The binder covers a largely nonpolar helical face of a YCII-related domain-containing protein from Ulvibacterium marinum, along with the strands and loops beside it. Every structure and outcome described here comes from computation, and none from measurement.

Target sequence: MGTKSVPIILLILFFIKPRLKNIKMEFILIVKSKGVEPTSQDMQKLLQNYTPWMQLYTDSGNYVAGSPFRKDGALLTKKGECSLNGNFLKGANLITGYIHLVAESLDAAIQITNECPLLEFNTIVVMPILEMK

Starting design, a minibinder of 71 residues: SELEREEAEALREAQREFAEFLANGYKLPPEFAAEVGGIDPSGLSDTALMRLFLERYRRKVQRLEEEAAAQ

Co-folded model of the target and the binder:
């Protein structure tokens, strides 16, 4: 790309983004409910704040994927003991979704997560995924 | 670029769609309802539903990027 017609920020993002993908640890963020639902006004603020957080870390390559969970899950505690329909998704500390992050270290993943606006209404567990190379 | 414009428009649409969804009694847009197989949104928290709308946006952007790379 020509230097005279490309903003410096675009060049930095181009070189940073591929390099970040090559230096990585992976994490699963487990999103849990605090049991408190936002008001309508809180949701407007959360949408406004979460969107740029998600976009920033998607563009940098840190945010790989994420989704809320459906409620029709199951809990198995031992062979033959199964609880269906995600009844464990109600109340405080129920698992409501996940985010898959890539970061250089646990500390970096914690810093990204600490900026996440979901923390107002959710608890987030940051778990490093064990890499086998 | 045209791809960047399309991505910005998709993000703004996702934000508007979620706001309208909350205001209109949790009725999913028709194309979205088809994509998710008719899930019952009343069983999900508002924060989970917000994330569902925004992850749909990410899929659209990813498809646009994949289409651009295939050319």
């Amino acid at each position: 790309m020509g230097t005279k017609s490309v903003p410096i920020i675009l060049l930095i993002l181009f070189f940073i983004k591929p390099r970040l993908k090559n230096i990585k640890m992976e994490f699963i963020l487990i999103v849990k409910s605090k049991g408190v639902e936002p008001t309508s006004q809180d949701m407007q603020k959360l949408l406004q704040n979460y969107t740029p957080w998600m976009q920033l870390y998607t563009d940098s390559g840190n945010y790989v994927a994420g989704s809320p969970f459906r409620k029709d899950g199951a809990l198995l505690t031992k062979k033959g003991e199964c609880s269906l329909n995600g009844n464990f998704l109600k109340g405080a500390n129920l698992i409501t979704g996940y985010i898959h992050l890539v970061a250089e270290s646990l500390d970096a993943a914690i810093q990204i997560t600490n900026e996440c606006p979901l923390l107002e209404f959710n608890t987030i567990v940051v778990m490093p995924i064990l890499e086998m190379k | 670029s045209e791809l960047e414009r399309e991505e910005a428009e998709a993000l703004r649409e996702a934000q508007r769609e979620f706001a309208e969804f909350l205001a209109n009694g949790y009725k999913l847009p028709p194309e979205f309802a088809a994509e998710v197989g008719g899930i019952d949104p009343s069983g999900l928290s508002d924060t989970a539903l917000m994330r569902l709308f925004l992850e749909r946006y990410r899929r659209k952007v990813q498809r646009l990027e994949e289409e651009a790379a295939a050319q």

At the start, helix 1 of the binder lies against target M43, L47 and T51. Helix 3 runs along the same face and extends to target Y63, P68, Y98, I99 and L118. All replacements are in the binder. Each variant is built on and compared with the baseline, the best design up to that point.

## Variant 1: S42E+G43L

With S42E+G43L, both in the loop before helix 3, the modelled interface improves. S42 has no stable contact, while E42 grazes target K71, as G43 did. L43 forms a backbone-to-backbone hydrogen bond with K71 and rests against target D72, and binder I39 and L44 now meet target R70 and P68. Giving up a flexible glycine may steady the loop, although neither replacement is isolated. Both are carried forward.

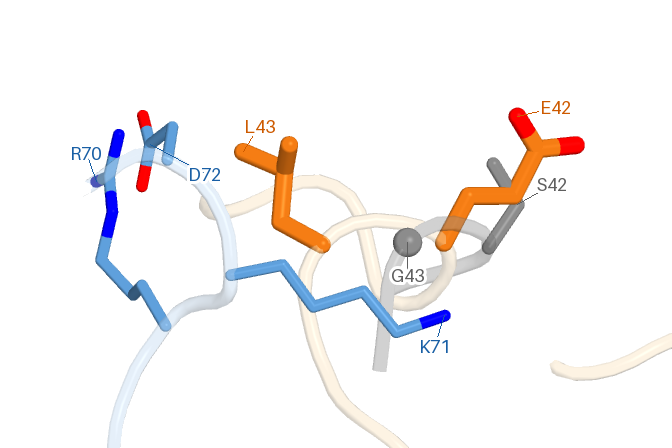
S42E+G43L beside target R70, K71 and D72, with old side chains in gray, new ones in orange and target residues in blue. Dashes in these pictures mark polar contacts in a single prediction; a bond that most other predictions lack is treated as absent in the text.

## Variant 2: D46P

Predicted affinity is higher with D46P, at the start of helix 3. The aspartate touches target P38 and M43 but sits near the like charge of target E37. Proline contacts all of these without that charge, and binder L22 and T47 gain target S40 and N122. Relief of repulsion is a likely contributor, and proline generally suits the first turn of a helix. P46 joins the baseline.

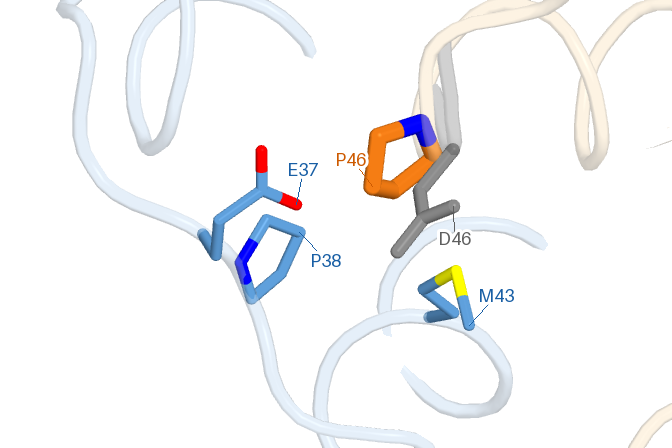
D46P with target E37, P38 and M43.

## Variant 3: R51W

R51W, in helix 3, underperforms in silico by a wide margin. The arginine lies against target S67, P68 and L118 and hydrogen-bonds to the backbone of target Y98. Tryptophan reaches further, to target V31, G66, G97 and I99, but loses that bond, and binder M50 loses target Y50. The site appears to value a slender hydrogen-bond donor over a broad ring. R51 stays.

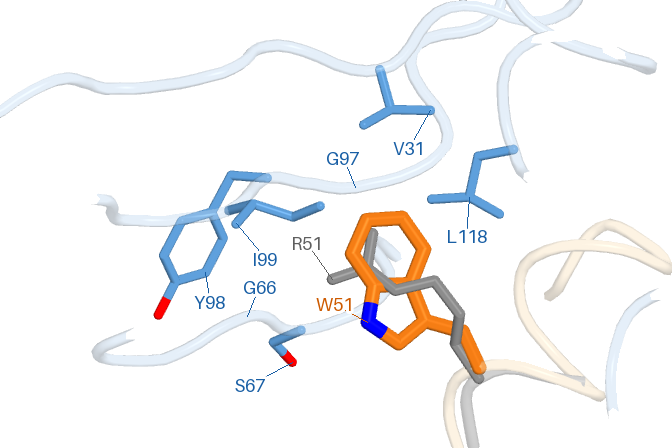
R51W among target V31, G66, S67, G97, Y98, I99 and L118.

## Variant 4: Y26L+A48E

The pair Y26L+A48E is computed to be strongly unfavorable. In the loop after helix 1, leucine gives up the light contact of Y26 with target M43. In helix 3, A48 only brushes target P68, F69 and T96, whereas E48 presses against P68 and T96 and forms a salt bridge with target K71. Meanwhile, the backbone bond from binder L43 to K71 disappears. The glutamate may disturb that loop contact, but the effects of the replacements cannot be separated, and neither is kept.

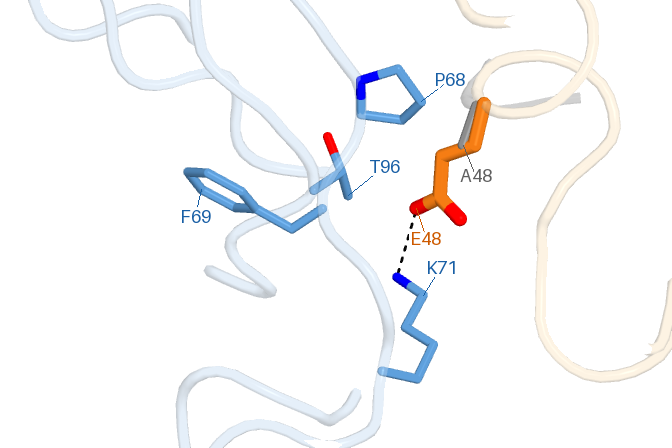
A48E with target P68, F69, K71 and T96.

## Variant 5: L11W+Y26D

L11W+Y26D leaves predicted affinity about the same. In helix 1, L11 touches target T51, and tryptophan extends this to target M54 and Q55. D26 loses the faint contact with target M43. Unless the replacements offset each other, neither the added ring nor the lost tyrosine matters much. The baseline is unchanged.

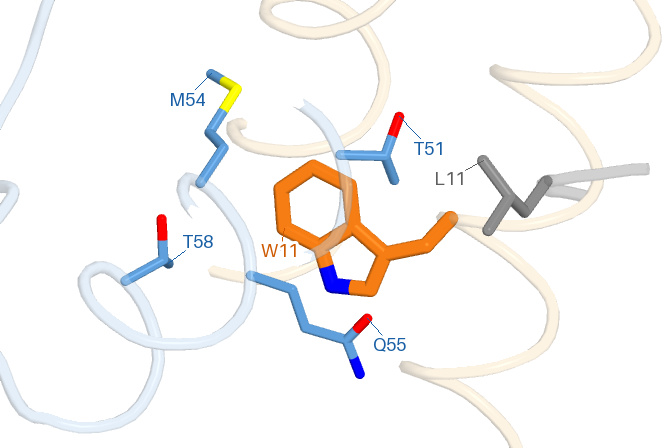
L11W near target T51, M54, Q55 and T58.

## Variant 6: L22W

The modelled interface deteriorates with L22W. This helix 1 leucine fits against target S40, M43 and Q44, while tryptophan keeps only M43. Binder T47 also loses target N122. The rigid ring probably follows this part of the target helix less closely than a branched aliphatic side chain does, and L22 is retained.

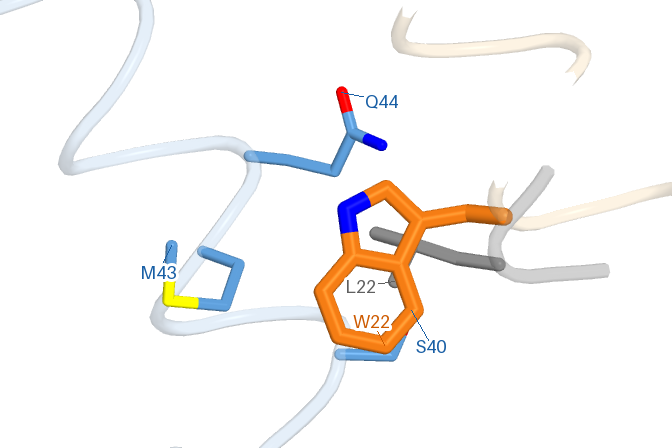
L22W beside target S40, M43 and Q44.

## Variant 7: L43Y

L43Y performs on a par with the baseline in silico. Tyrosine preserves the loop's backbone hydrogen bond to target K71 but loses the contact with target D72. This suggests that the main chain matters more here than the choice between these large side chains. L43 remains.

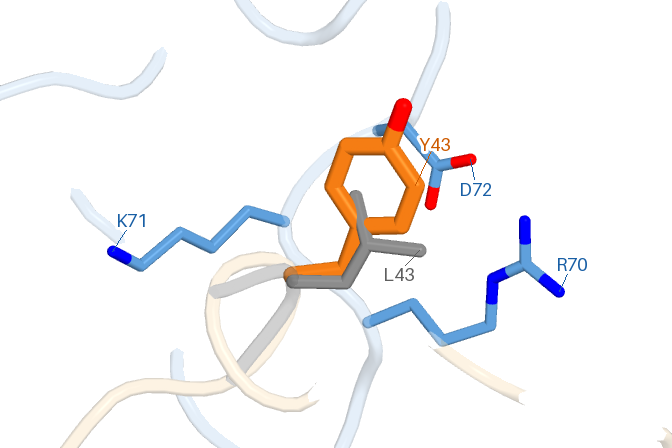
L43Y with target R70, K71 and D72.

## Variant 8: L43G+P46D

Predicted affinity is much lower with L43G+P46D, which restores the starting residues at both positions. G43 only skims target K71, without the backbone bond or the D72 contact. D46 keeps target M43 but not E37 or P38, and binder L22 loses target S40, M43 and Q44. The loop and the start of helix 3 may thus help seat helix 1 as well. E42, still present, does not compensate, and the variant is dropped.

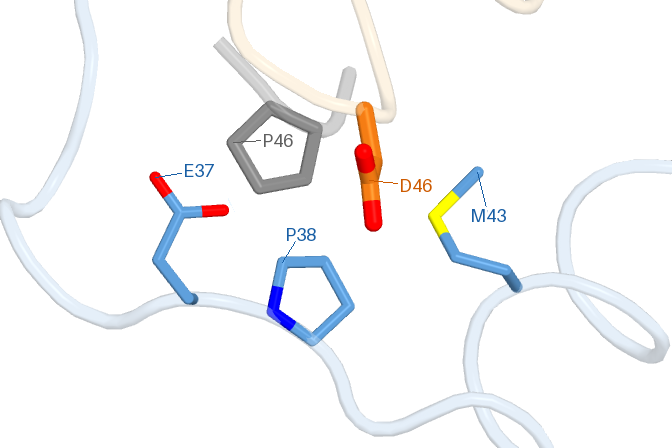
P46D with target E37, P38 and M43.

## Variant 9: E65R

E65R, late in helix 3, outperforms the baseline in silico. The glutamate has no stable target contact, while arginine forms a salt bridge with target D59. The gain could come from that pairing, from removing a negative charge near an acidic target residue, or from both. R65 is carried forward.

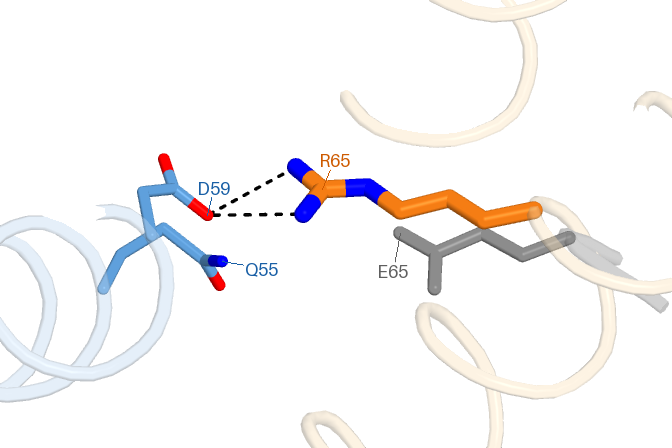
E65R near target Q55 and D59.

## Variant 10: E35D

E35D is computed to be neutral. Neither residue at this helix 2 position makes a lasting contact with the target, so shortening the side chain while keeping its charge presumably goes unfelt at the interface. E35 stays.

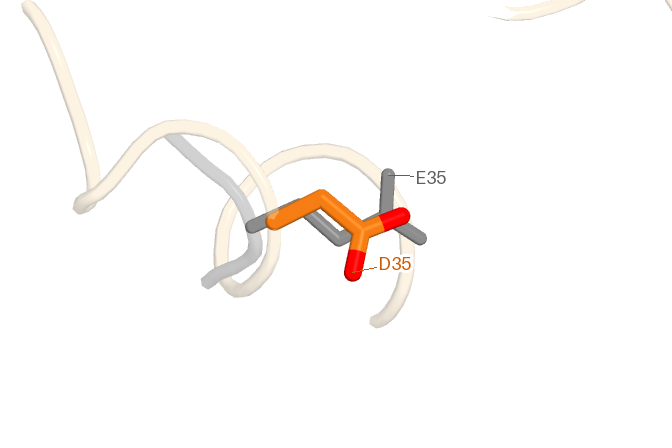
E35D, with no target residue close enough to be drawn.

## Variant 11: L43Y

On the baseline that now carries R65, L43Y makes no appreciable difference to predicted affinity. Tyrosine keeps both the backbone bond to target K71 and the contact with target D72, although binder E42 loses a backbone hydrogen bond to K71. The outcome matches variant 7, where D72 is released, so that side-chain contact seems secondary. Leucine is kept.

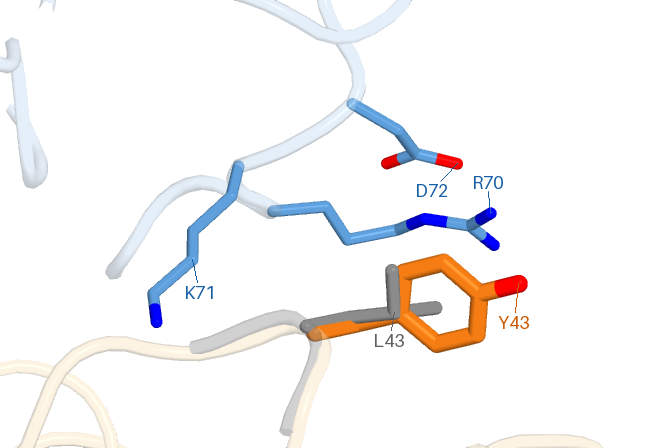
L43Y alongside target R70, K71 and D72.

## Variant 12: R58Q

R58Q, in helix 3, is computed to be unfavorable. The arginine lies along target M54 and Y63 and hydrogen-bonds to target T58 and to the backbone of Y63 and V64. Glutamine retains only the M54 contact, and binder R51 loses target Y50 and I99. Although polar, glutamine probably lacks the reach and the array of donors that this site calls for. R58 is retained.

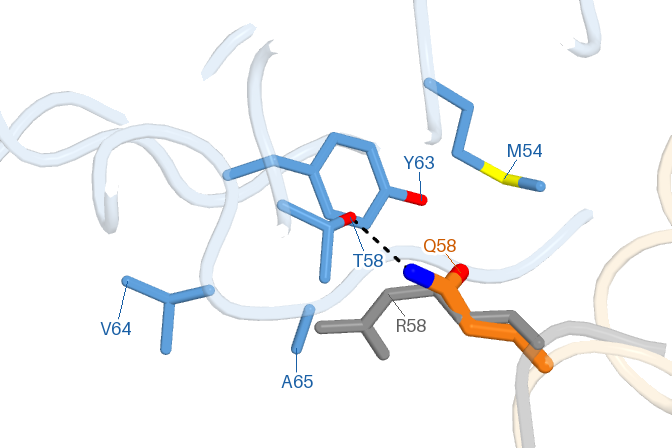
R58Q with target M54, T58, Y63, V64 and A65.

## Variant 13: E55L

The modelled interface holds roughly steady with E55L. This helix 3 glutamate hydrogen-bonds to target Y63 and touches target G66, whereas leucine makes only glancing contact with target G66, S67 and P68. The bond to Y63 therefore appears dispensable, perhaps because it barely repays the cost of shielding a carboxylate from water. The baseline keeps E55.

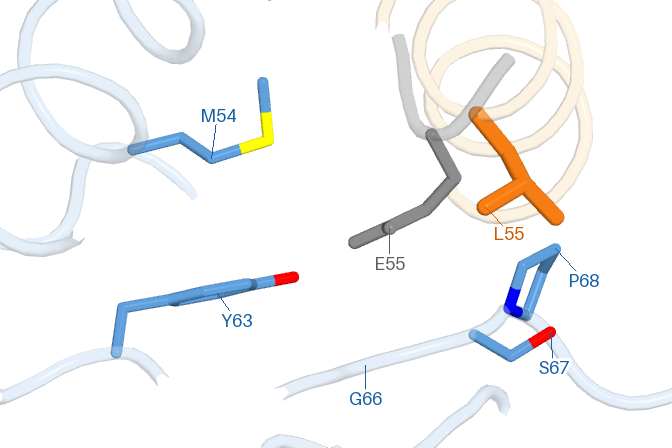
E55L near target M54, Y63, G66, S67 and P68.

## Variant 14: L44E+R51G

L44E+R51G falls far short of the baseline in silico. The variant cannot be placed reliably on the target, so its contacts are unknown. In the baseline, loop residue L44 covers target P68, and R51 meets target Y50, P68, I99 and L118 while bonding to the Y98 backbone. Adding a charge at a nonpolar contact and removing the arginine for a helix-weakening glycine could each be damaging. Neither is isolated, and neither is adopted.

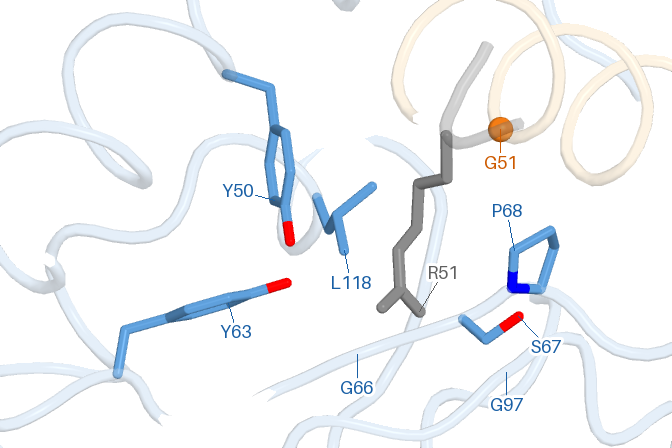
R51G with target Y50, Y63, G66, S67, P68, G97 and L118.

## Variant 15: R51W

With R51W on the current baseline, the modelled interface deteriorates sharply. As in variant 3, the ring spreads over target V31, G66 to P68, G97 to I99 and L118, and the hydrogen bond to the Y98 backbone is lost. Binder L44 shifts from target P68 to R70, and T47 loses target L46. Wider contact evidently does not make up for the missing bond and displaced neighbours. R51 stays.

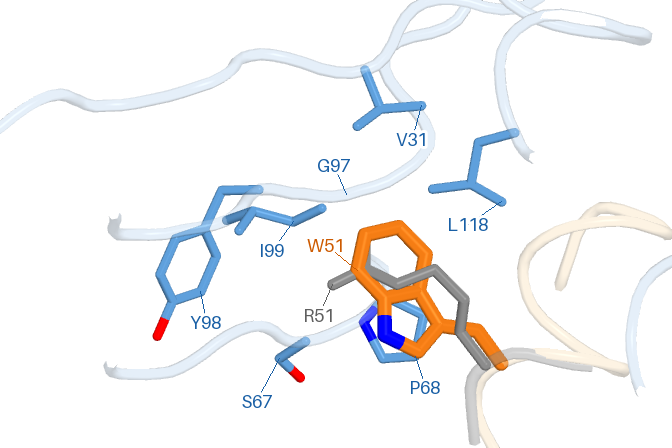
R51W against target V31, S67, P68, G97, Y98, I99 and L118.

## Variant 16: Y26M+R58A

Y26M+R58A gives a much lower predicted affinity. M26 loses the marginal contact with target M43, and A58 keeps none of the arginine's contacts with target M54, T58, Y63 and V64. Position 58 is the likelier cause, since R58Q alone is unfavorable and Y26 is replaced without net cost in variant 5, but this pair does not establish that. Both replacements are discarded.

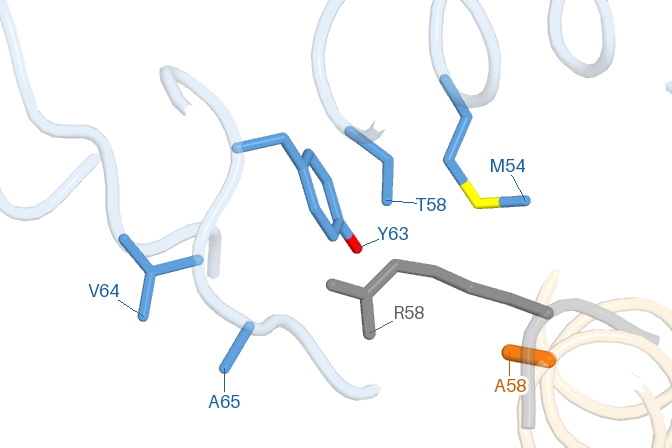
R58A with target M54, T58, Y63, V64 and A65.

## Variant 17: L54A

L54A, in the middle of helix 3, is computed to be favorable. Leucine contacts target L47, Y50, T51 and M54, while alanine keeps only Y50 and M54. However, binder R51 gains a hydrogen bond to target Y50, and binder F18 and L49 gain target Q44 and M43, although E42 loses its backbone bond to target K71. A small, helix-favoring side chain may let the surrounding residues settle more closely against the target. A54 enters the baseline.

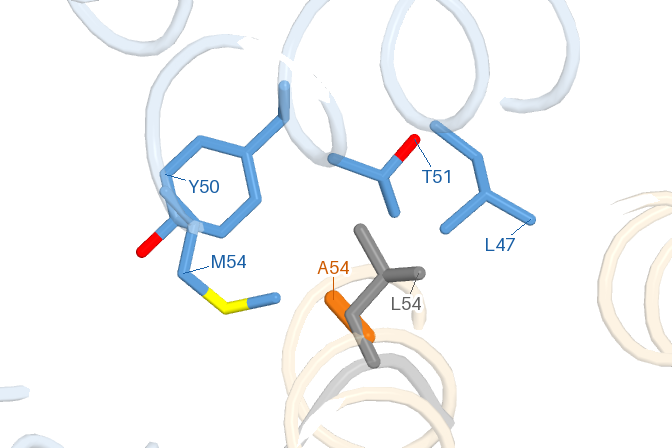
L54A facing target L47, Y50, T51 and M54.

## Variant 18: R65H

Predicted affinity is essentially unchanged by R65H. The salt bridge to target D59 gives way to a slight touch from histidine, and binder V61 picks up target Q55. The earlier gain from E65R may therefore owe more to removing the glutamate than to the salt bridge itself. R65 is kept.

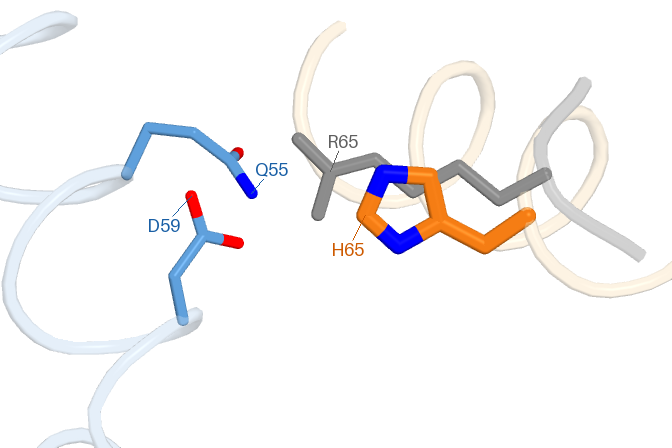
R65H near target Q55 and D59.

## Final design

The best design overall is variant 17, which carries S42E+G43L+D46P+L54A+E65R. It far outperforms the starting design in silico, and its interface is predicted with confidence.

Final sequence: SELEREEAEALREAQREFAEFLANGYKLPPEFAAEVGGIDPELLSPTALMRLFAERYRRKVQRLREEAAAQ

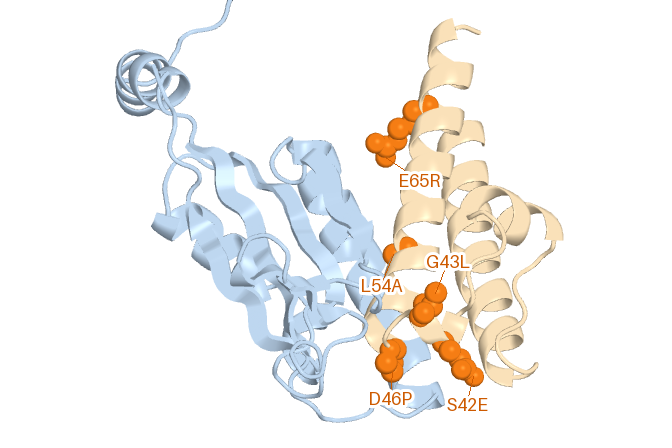
The whole final complex, with the target in pale blue, the binder in pale orange and the side chains that differ from the start as orange spheres.

## What the target wants

The predictions favor a nonpolar surface over target M43, L46, L47 and Y50, supplied by binder F18, L22 and M50 among others, and flanked by long hydrogen-bond donors. Binder R51 reaches target Y50 and the Y98 backbone, and binder R58 reaches target T58 and the V64 backbone. Every variant that replaces either arginine fares worse in silico. Between them, alanine is preferred to leucine at binder position 54.

At the edges, the models favor leucine or tyrosine at binder position 43, with its backbone bonded to target K71, proline at position 46 near target E37, and arginine or histidine at position 65 near target D59. Binder positions 35 and 55 tolerate the replacements tried.

The predictions argue against acidic side chains at binder positions 46 and 65, tryptophan at 22 or 51, and shorter residues at 58. Less certainly, because they appear only in paired replacements, they also disfavor glycine at 43 or 51 and glutamate at 44 or 48. On this surface, the models reward preserved backbone hydrogen bonds and a close fit more than added bulk.